A tryptophan lies exposed on one face of a short helix, its broad, flat ring offering more nonpolar surface than anything else nearby. It belongs to an SH3 beta-barrel fold-containing protein from Bacteroides, and the sequence used here may be a single domain of it. The binder is a 94-residue minibinder that lays two helices across the site. Every structure and every outcome below is computed: a model generated the interfaces, and scoring them gave the predicted effects on binding. Nothing was measured.

Target sequence: MKKQRKISLGKQEEWRNKRAKHIVFEKEYTETCAAWMVKRIEALIDYMQYGHAVIAYYKQDGTFCLVRATLRHYETDFGQPYDADKMYTTLVYQDVELQRWNTFRIENFLEWKPVV

Starting binder sequence: DEEEEEDFEEKKEFVKSYAKRMLKVLEKEFEEFLKKKVKKLKKKKSDEEVEKIIEKSKEQFQKLFEQILDEAKKFLEDKEKDKLKKRFKEIFEQ

Co-folded model of the target and the binder:
């Protein structure tokens, strides 16, 4: 197995860095704060594969949203597993209340908690 | 509607747990994250540069916390007002 170069270490790290840079560009956060936000977003995506989460974020028009969200039905509805890296500047979720698929831009993410 | 009430209760729990979590748990988790980042930053930057980055990052984290708390409180207050309006309509439109 051939060793990858430092610059191309793992596609996951590559996409993680791209997300952080996007947040820094859009919101003028430090790279450190943006990296924290990406860490939280990755945990949210993982959790939503199997459960519901409450997400706080802003729409592009500045409207505050607090939604109950999941990804549990993504593969059933779209015929393939969710690939967050293809649209790395947005996060897709199914709004549980509305039973509709929706998105938000990652730079507008605030926080989330799991629904237990 | 039971689903609507269940969703509202989960959003109330978000606000309660967020306040508790940010004051004790999330701040601790963010500090631990910062410690790991400090190790990497010191490899390329002076102690003075690293200190400035840490302080700015903490300020931005604090602003996010206050922003989330403010918005979530407003959201819950608006939902309570809507519940009161619905109850008034039901009582006076019978």
């Amino acid at each position: 197995m051939k060793k990858q170069r430092k610059i191309s270490l793992g596609k996951q790290e590559e996409w993680r860095n791209k997300r952080a840079k996007h947040i820094v560009f859009e919101k003028e956060y430090t790279e450190t704060c943006a990296a924290w936000m990406v860490k939280r977003i990755e945990a949210l995506i993982d959790y939503m594969q199997y459960g519901h989460a409450v997400i706080a974020y802003y729409k592009q028009d500045g409207t505050f949203c607090l939604v109950r969200a999941t990804l549990r039905h993504y593969e059933t509805d779209f015929g393939q597993p969710y690939d967050a890296d293809k649209m790395y500047t947005t996060l897709v979720y199914q709004d549980v209340e509305l039973q509709r698929w929706n998105t938000f831009r990652i730079e507008n993410f605030l926080e989330w908690k799991p629904v237990v | 509607d039971e689903e609507e009430e269940e969703d509202f209760e989960e959003k109330k729990e978000f606000v309660k747990s967020y306040a508790k979590r940010m004051l004790k748990v999330l701040e601790k988790e963010f500090e631990e994250f910062l410690k790991k980042k400090v190790k990497k930053l010191k490899k390329k930057k002076s102690d003075e540069e690293v200190e400035k980055i840490i302080e700015k990052s903490k300020e931005q984290f604090q602003k996010l916390f206050e922003q989330i708390l403010d918005e979530a409180k407003k959201f819950l207050e608006d939902k309570e007002k809507d519940k009161l309006k619905k109850r008034f309509k039901e009582i006076f439109e019978q």

That tryptophan is W36 of the target. Around it, the helix from E31 to R40 supplies T32, C33, A35, M37 and K39. Next to the helix, strands supply V54, A56, Y58, F64 and L66, and a further strand runs from L110 to P114. The loop before the helix adds E28, Y29 and T30. In the starting design, binder helix 1 sets F30 and F33 against W36, while F14 reaches into the strands, touching V54, A56, L66, E111, W112 and K113. Binder helix 2 covers the loop with S57 and Q60 and the strands with I68, E71 and F75. This starting design is the first template.

The first design combines F30→D + I53→F. F30 lies against W36 of the target, and I53, on helix 2, only grazes T32. The pair is a far poorer predicted binder, and the model no longer settles on a trustworthy placement, so new contacts can't be read. A likely reason is that aspartate puts a negative charge where an aromatic ring had met W36. The template is unchanged.

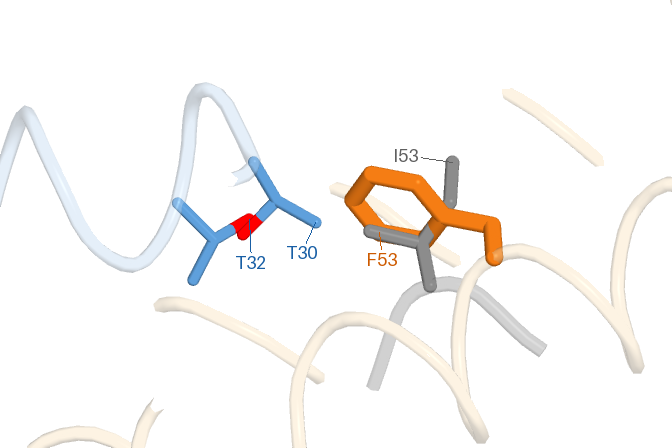
I53→F beside target residues T30 and T32, with the old side chain in gray, the new one in orange and the target in blue. Dashes in these pictures mark polar contacts in a single prediction; only those that persist from model to model count as bonds in the text.

Next comes E6→D + L34→F. Both sites are at the margins: E6 lightly touches R68 of the target, and L34 lightly touches T32. Even so, the design ranks much lower than the template, again without a dependable pose. The old contacts are too slight to explain so large a drop, and the two mutations can't be separated. The starting design remains the template.

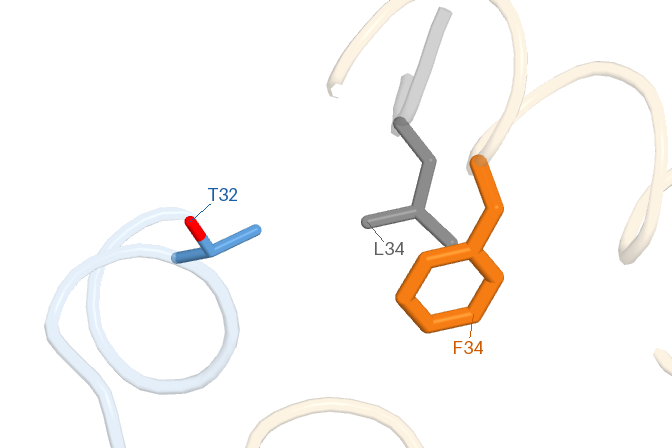
L34→F laid onto the earlier design's pose, near target residue T32.

The third design carries F14→H + K37→W + Q60→W. F14 is the ring buried among the target's strands, K37 rests on T32, and Q60 hydrogen-bonds to the loop at E28 and T30 while touching Y29 and C33. In silico, the triple mutant underperforms badly and its placement is uncertain. Tryptophan at 60 is bulky and can't easily replace glutamine's hydrogen bonds to the loop, which may be part of the cost. The template stays.

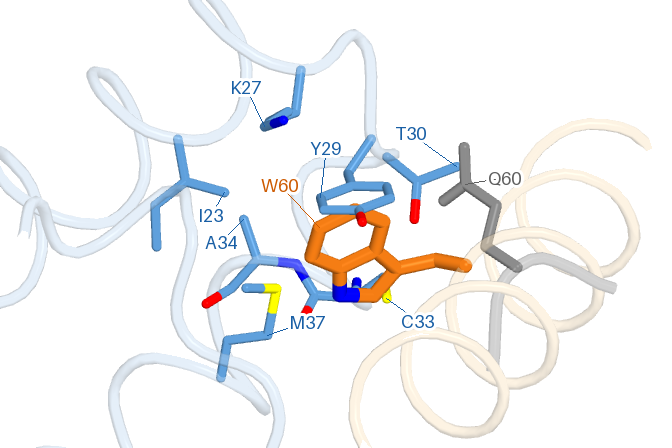
Q60→W laid onto the earlier design's pose, among target residues I23, K27, Y29, T30, C33, A34 and M37.

D7→E + K37→M + S57→I follows. D7 forms a salt bridge with the target's R68, though it also sits near the like-charged E97. K37 touches T32, and S57 hydrogen-bonds to T30 and rests on T32. This design is computed to be strongly unfavorable, with no reliable interface to inspect. Isoleucine's side chain can't hydrogen-bond, so the link from S57 to T30 is a plausible loss, but three changes came together. None is kept.

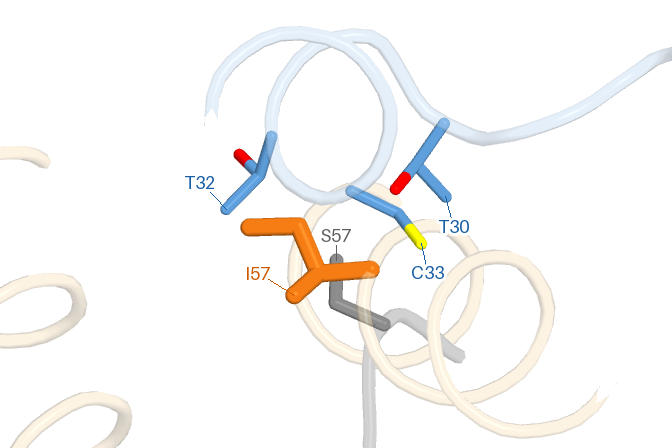
S57→I laid onto the earlier design's pose, near target residues T30, T32 and C33.

Then E29→R + L41→F + F75→K. E29 lies along W36, L41 grazes T32, and F75 covers L66 on the target's strands. The model makes this design much less likely to bind and gives no firm pose. Lysine at 75 would bring a charge to a nonpolar patch, which may contribute. The template holds.

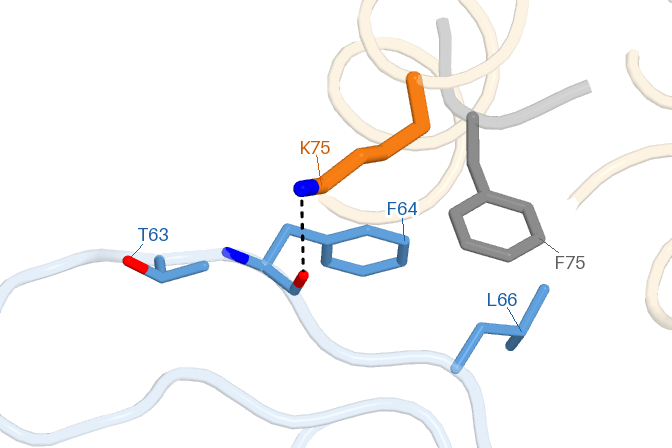
F75→K beside target residues T63, F64 and L66.

F14→Q + L64→Y returns to the ring among the strands and adds a helix 2 site, where L64 nestles against Y29 and M37 of the target. The design ranks lower, a plain loss rather than a collapse, though its placement can't be trusted either. Glutamine is polar and lacks a ring, so it probably fills the space between V54, A56 and L66 less well. The template is still the starting design.

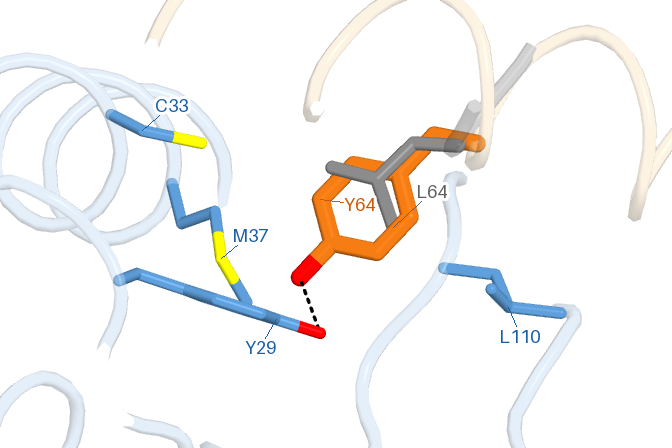
L64→Y beside target residues Y29, C33, M37 and L110.

F33→R + K37→R + I68→R places three arginines at the interface. F33 covers T32, A35, W36 and K39, K37 touches T32, and I68 sits on L110 and E111. The result is a far poorer predicted binder without a confident arrangement. At position 33, arginine would swap a nonpolar ring for a positive charge close to the target's own K39, a likely source of trouble. All three are dropped.

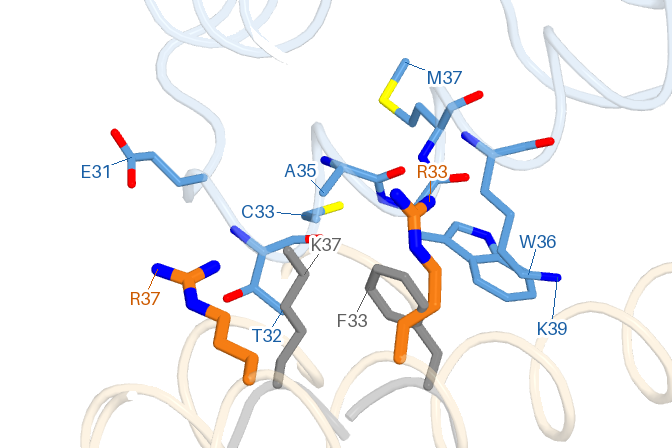
F33→R and K37→R laid onto the earlier design's pose, near target residues E31, T32, C33, A35, W36, M37 and K39.

The next design has D7→Q + R21→L + S57→L. D7 pairs with R68, S57 hydrogen-bonds to T30, and R21 has no steady contact with the target. The model ranks this design much lower and can't place it convincingly. Glutamine has no charge to pair with R68, which could be one cost, but the trio doesn't show which change matters most. The template doesn't move.

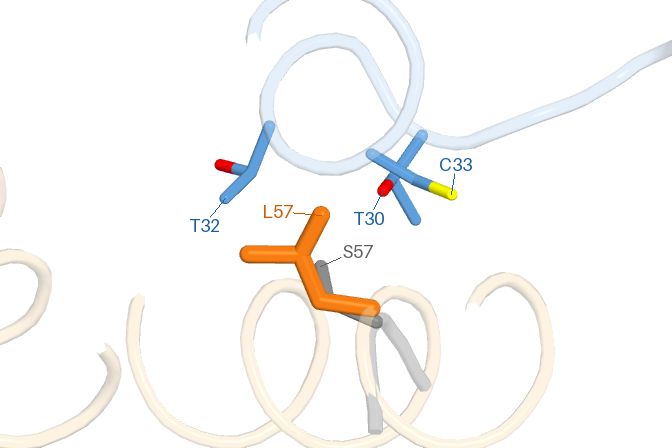
S57→L laid onto the earlier design's pose, near target residues T30, T32 and C33.

E13→V + S17→R + F30→V works along helix 1. E13 and S17 each brush K113 of the target, and F30 lies against W36. This design is also computed to be far less favorable, with its binding pose unresolved. Arginine at 17 would set a positive charge near the positive K113, a probable penalty. The earlier sequence carries on.

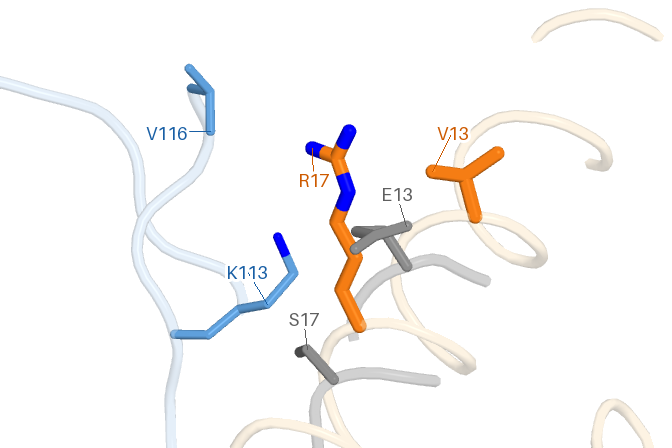
S17→R and E13→V beside target residues K113 and V116.

F14→D + L26→M + L41→V changes the strand-facing ring once more. L26 touches E111, and L41 skims T32. In silico, the design falls far behind the template, and the model offers no dependable contacts. The charge that aspartate would bring among V54, A56 and L66 is the likeliest problem, since the other two mutations swap one nonpolar side chain for another. The template is retained.

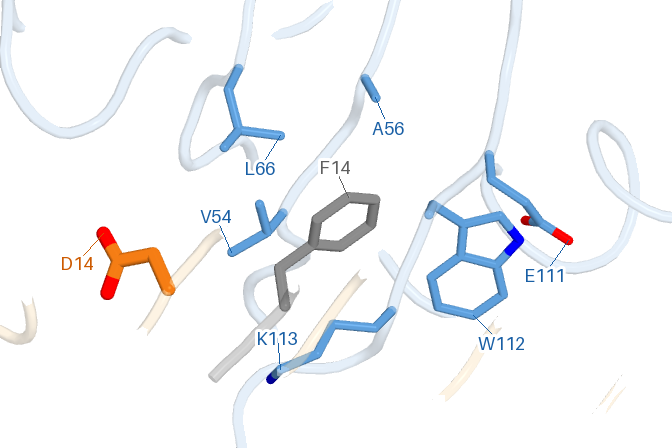
F14→D laid onto the earlier design's pose, near target residues V54, A56, L66, E111, W112 and K113.

D7→N + F33→W + A72→E comes next. D7 holds its salt bridge with R68, F33 sits over W36 and its neighbors, and A72 just reaches F64. The design is much less likely to bind, by the model, and its placement is unclear. Glutamate at 72 would point a charge toward an aromatic ring, which may hurt. Tryptophan at 33 keeps an aromatic group there, but its own effect can't be isolated. Nothing carries forward.

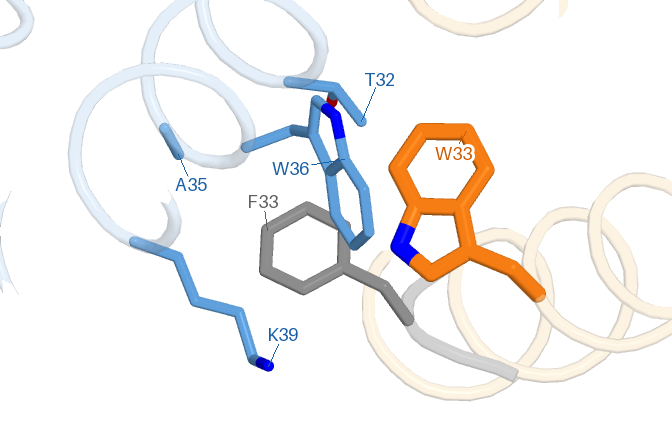
F33→W laid onto the earlier design's pose, near target residues T32, A35, W36 and K39.

Now Y18→F + R21→F + E71→G. Y18 touches only E111 of the target, R21 has no steady contact, and E71 hydrogen-bonds to Y58 while lying against Y58 and F64. This design is a far better predicted binder and becomes the template with all three mutations. F18 now reaches V54, I55, A56, L66, E111, W112 and K113, and F21 covers W112, K113 and P114. V25 gains contact with W36 and R40, and M22 with E111. G71 keeps only a faint touch on Y58 and F64, while F75 loses L66. The likely reason is that two nonpolar rings suit this mostly nonpolar surface, though the three changes weren't tested apart.

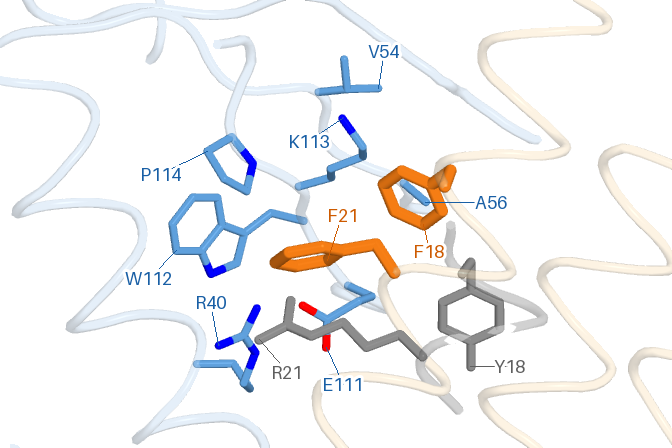
Y18→F and R21→F beside target residues R40, V54, A56, E111, W112, K113 and P114.

On that template, F61→V + A72→L is tried. F61 lies against C33 and W36, and A72 against F64. The new design outperforms the template in silico by a clear margin, and both mutations are kept. V61 still touches W36 but gives up C33, while L72 stays on F64. Elsewhere, E29 switches its salt bridge from K39 to R40, and F21 and L26 lose their contacts with W112 and W36. Leucine offers F64 more nonpolar surface than alanine does, which may help, but the pair can't be split.

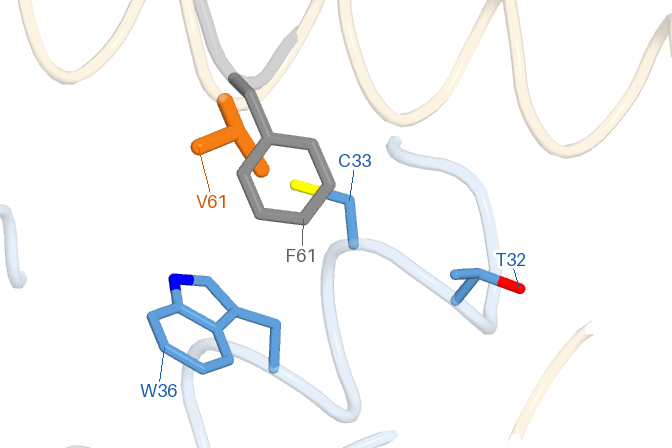
F61→V beside target residues T32, C33 and W36.

F21→K + L41→H + L72→R tests two recently changed positions. F21 covers K113 and P114, L41 grazes T32, and L72 rests on F64. The design ranks far below the template, and its pose is no longer dependable. Lysine at 21 would face the target's K113 with a like charge, a reasonable explanation for part of the drop. F21 and L72 stay.

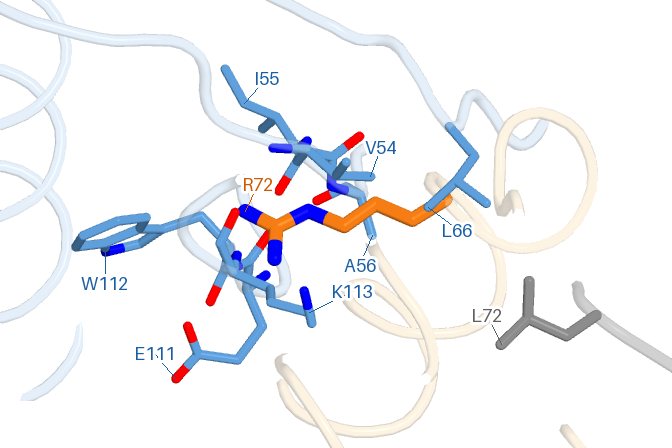
L72→R laid onto the earlier design's pose, near target residues V54, I55, A56, L66, E111, W112 and K113.

I53→Q + S57→Y pairs two helix 2 sites near the loop. I53 brushes T30 and T32, and S57 hydrogen-bonds to T30 while resting on T32. This is a much poorer predicted binder, yet here the contacts can be read. Q53 has no steady partner, and Y57 keeps T32 but loses the hydrogen bond to T30. F21 regains W112 and F75 gains F64, while Q67 loses Y58 and L110. The lost hydrogen bond may matter, but gains and losses are mixed, and they don't fully explain the size of the drop. The template is untouched.

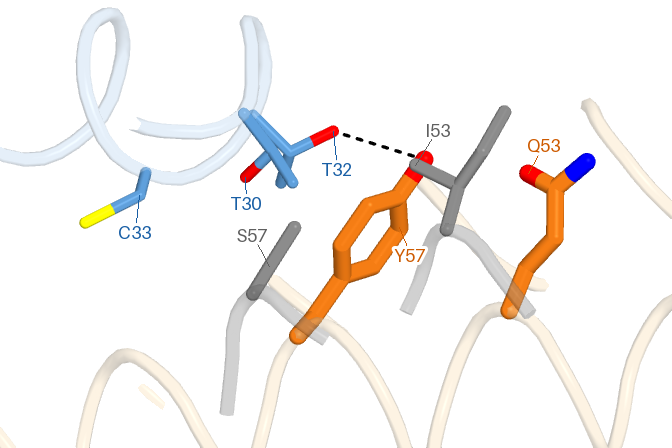
S57→Y and I53→Q beside target residues T30, T32 and C33.

S17→D + G71→N + K73→M follows. S17 faintly touches K113, G71 faintly touches F64, and K73 touches nothing steadily. The design comes out level with the template, so none of the three is adopted. N71 hydrogen-bonds to Y58 and lies on F64, F65 gains E111, and I68 gains A56, while D17 loses its faint touch on K113. Why the added contacts bring no predicted gain isn't clear from the interface.

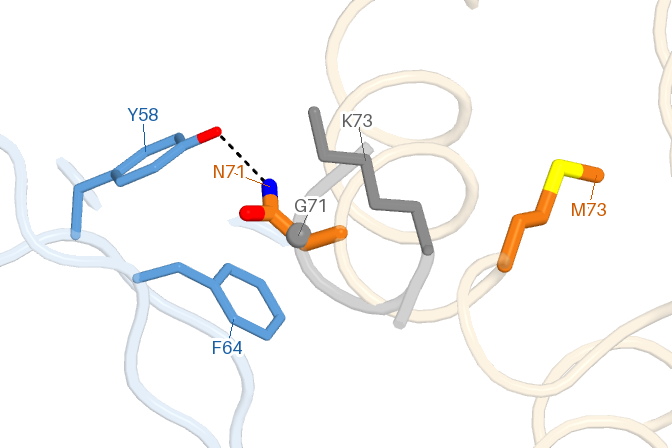
G71→N and K73→M beside target residues Y58 and F64.

L41→I + Q60→M + Q67→V comes next. L41 skims T32, Q60 hydrogen-bonds to T30 and touches Y29 and C33, and Q67 rests on Y58 and L110. The model computes a strongly unfavorable change and loses confidence in the placement. Methionine is a poor stand-in for glutamine's hydrogen bonds at the loop, a likely but unisolated cause. The template keeps its glutamines.

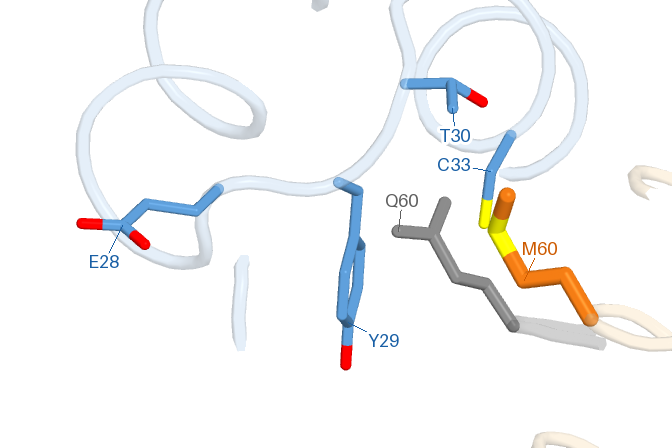
Q60→M laid onto the earlier design's pose, near target residues E28, Y29, T30 and C33.

F14→E + Q60→E + K74→Q revisits position 14 in a changed setting: with F18 and F21 in place, F14 touches only V54. Q60 holds the loop as before, and K74 has no steady contact. The design ranks higher than the template, a clear gain, and all three mutations are kept. E14 touches nothing steadily. E60 still hydrogen-bonds to T30, through both its backbone and its side chain, and now also lies against T30. L26 regains W36, while E29 loses its salt bridge with R40. F14 probably had little left to contribute once F18 covered the strands.

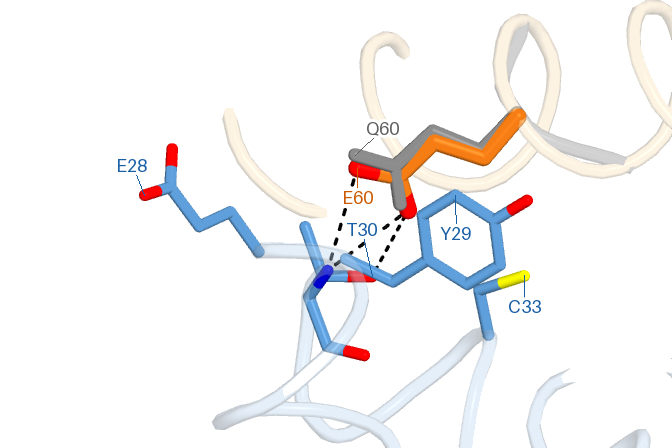
Q60→E beside target residues E28, Y29, T30 and C33.

This is the best design overall, predicted to bind far better than the starting one. It carries F14→E, Y18→F, R21→F, Q60→E, F61→V, E71→G, A72→L and K74→Q.

Final binder sequence: DEEEEEDFEEKKEEVKSFAKFMLKVLEKEFEEFLKKKVKKLKKKKSDEEVEKIIEKSKEEVQKLFEQILDGLKQFLEDKEKDKLKKRFKEIFEQ

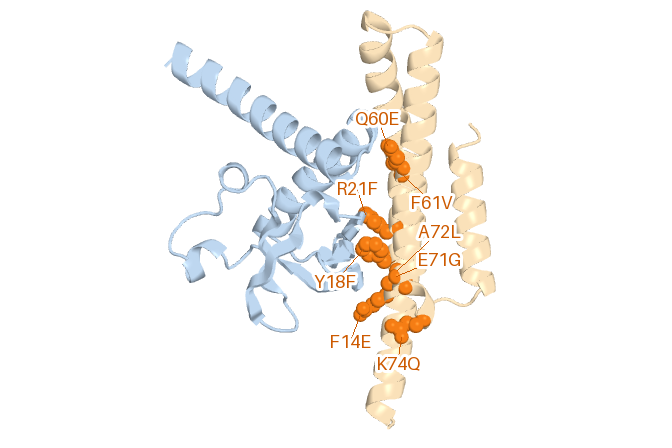
The whole final complex, with the target in pale blue, the binder in pale orange and the side chains that differ from the start as orange spheres.

What this target wants, as far as the predictions go, is a nonpolar ridge along binder helix 1. F18 and F21 cover V54, A56, L66, W112 and P114, and V25, L26, F30 and F33 gather around W36. The predictions favor aromatic rings at 18 and 21, and they favor keeping phenylalanine at 30 and 33, where every design that changed it lost ground. Position 14 depends on its surroundings: replacing its ring went with losses while it covered the strands, but glutamate is accepted there once F18 and F21 do that work.

Charge belongs at the rim. In the final design E29 pairs with the target's K39, and K37 with E31. On helix 2, the loop calls for small or polar groups that can hydrogen-bond to T30: serine at 57, and glutamine or, in the best design, glutamate at 60. Larger or nonpolar replacements at either position appeared only in designs that ranked far lower. Farther along, L64, I68 and L72 supply nonpolar cover for M37, L110 and F64, and Q67 bridges Y58 and L110.

The pattern to avoid is a charge set against the nonpolar patches, or a positive one beside K113 or K39. Most mutations were tried in groups, so these preferences are better supported as a pattern than as verdicts on single residues, and only experiment can show whether any of these designs binds.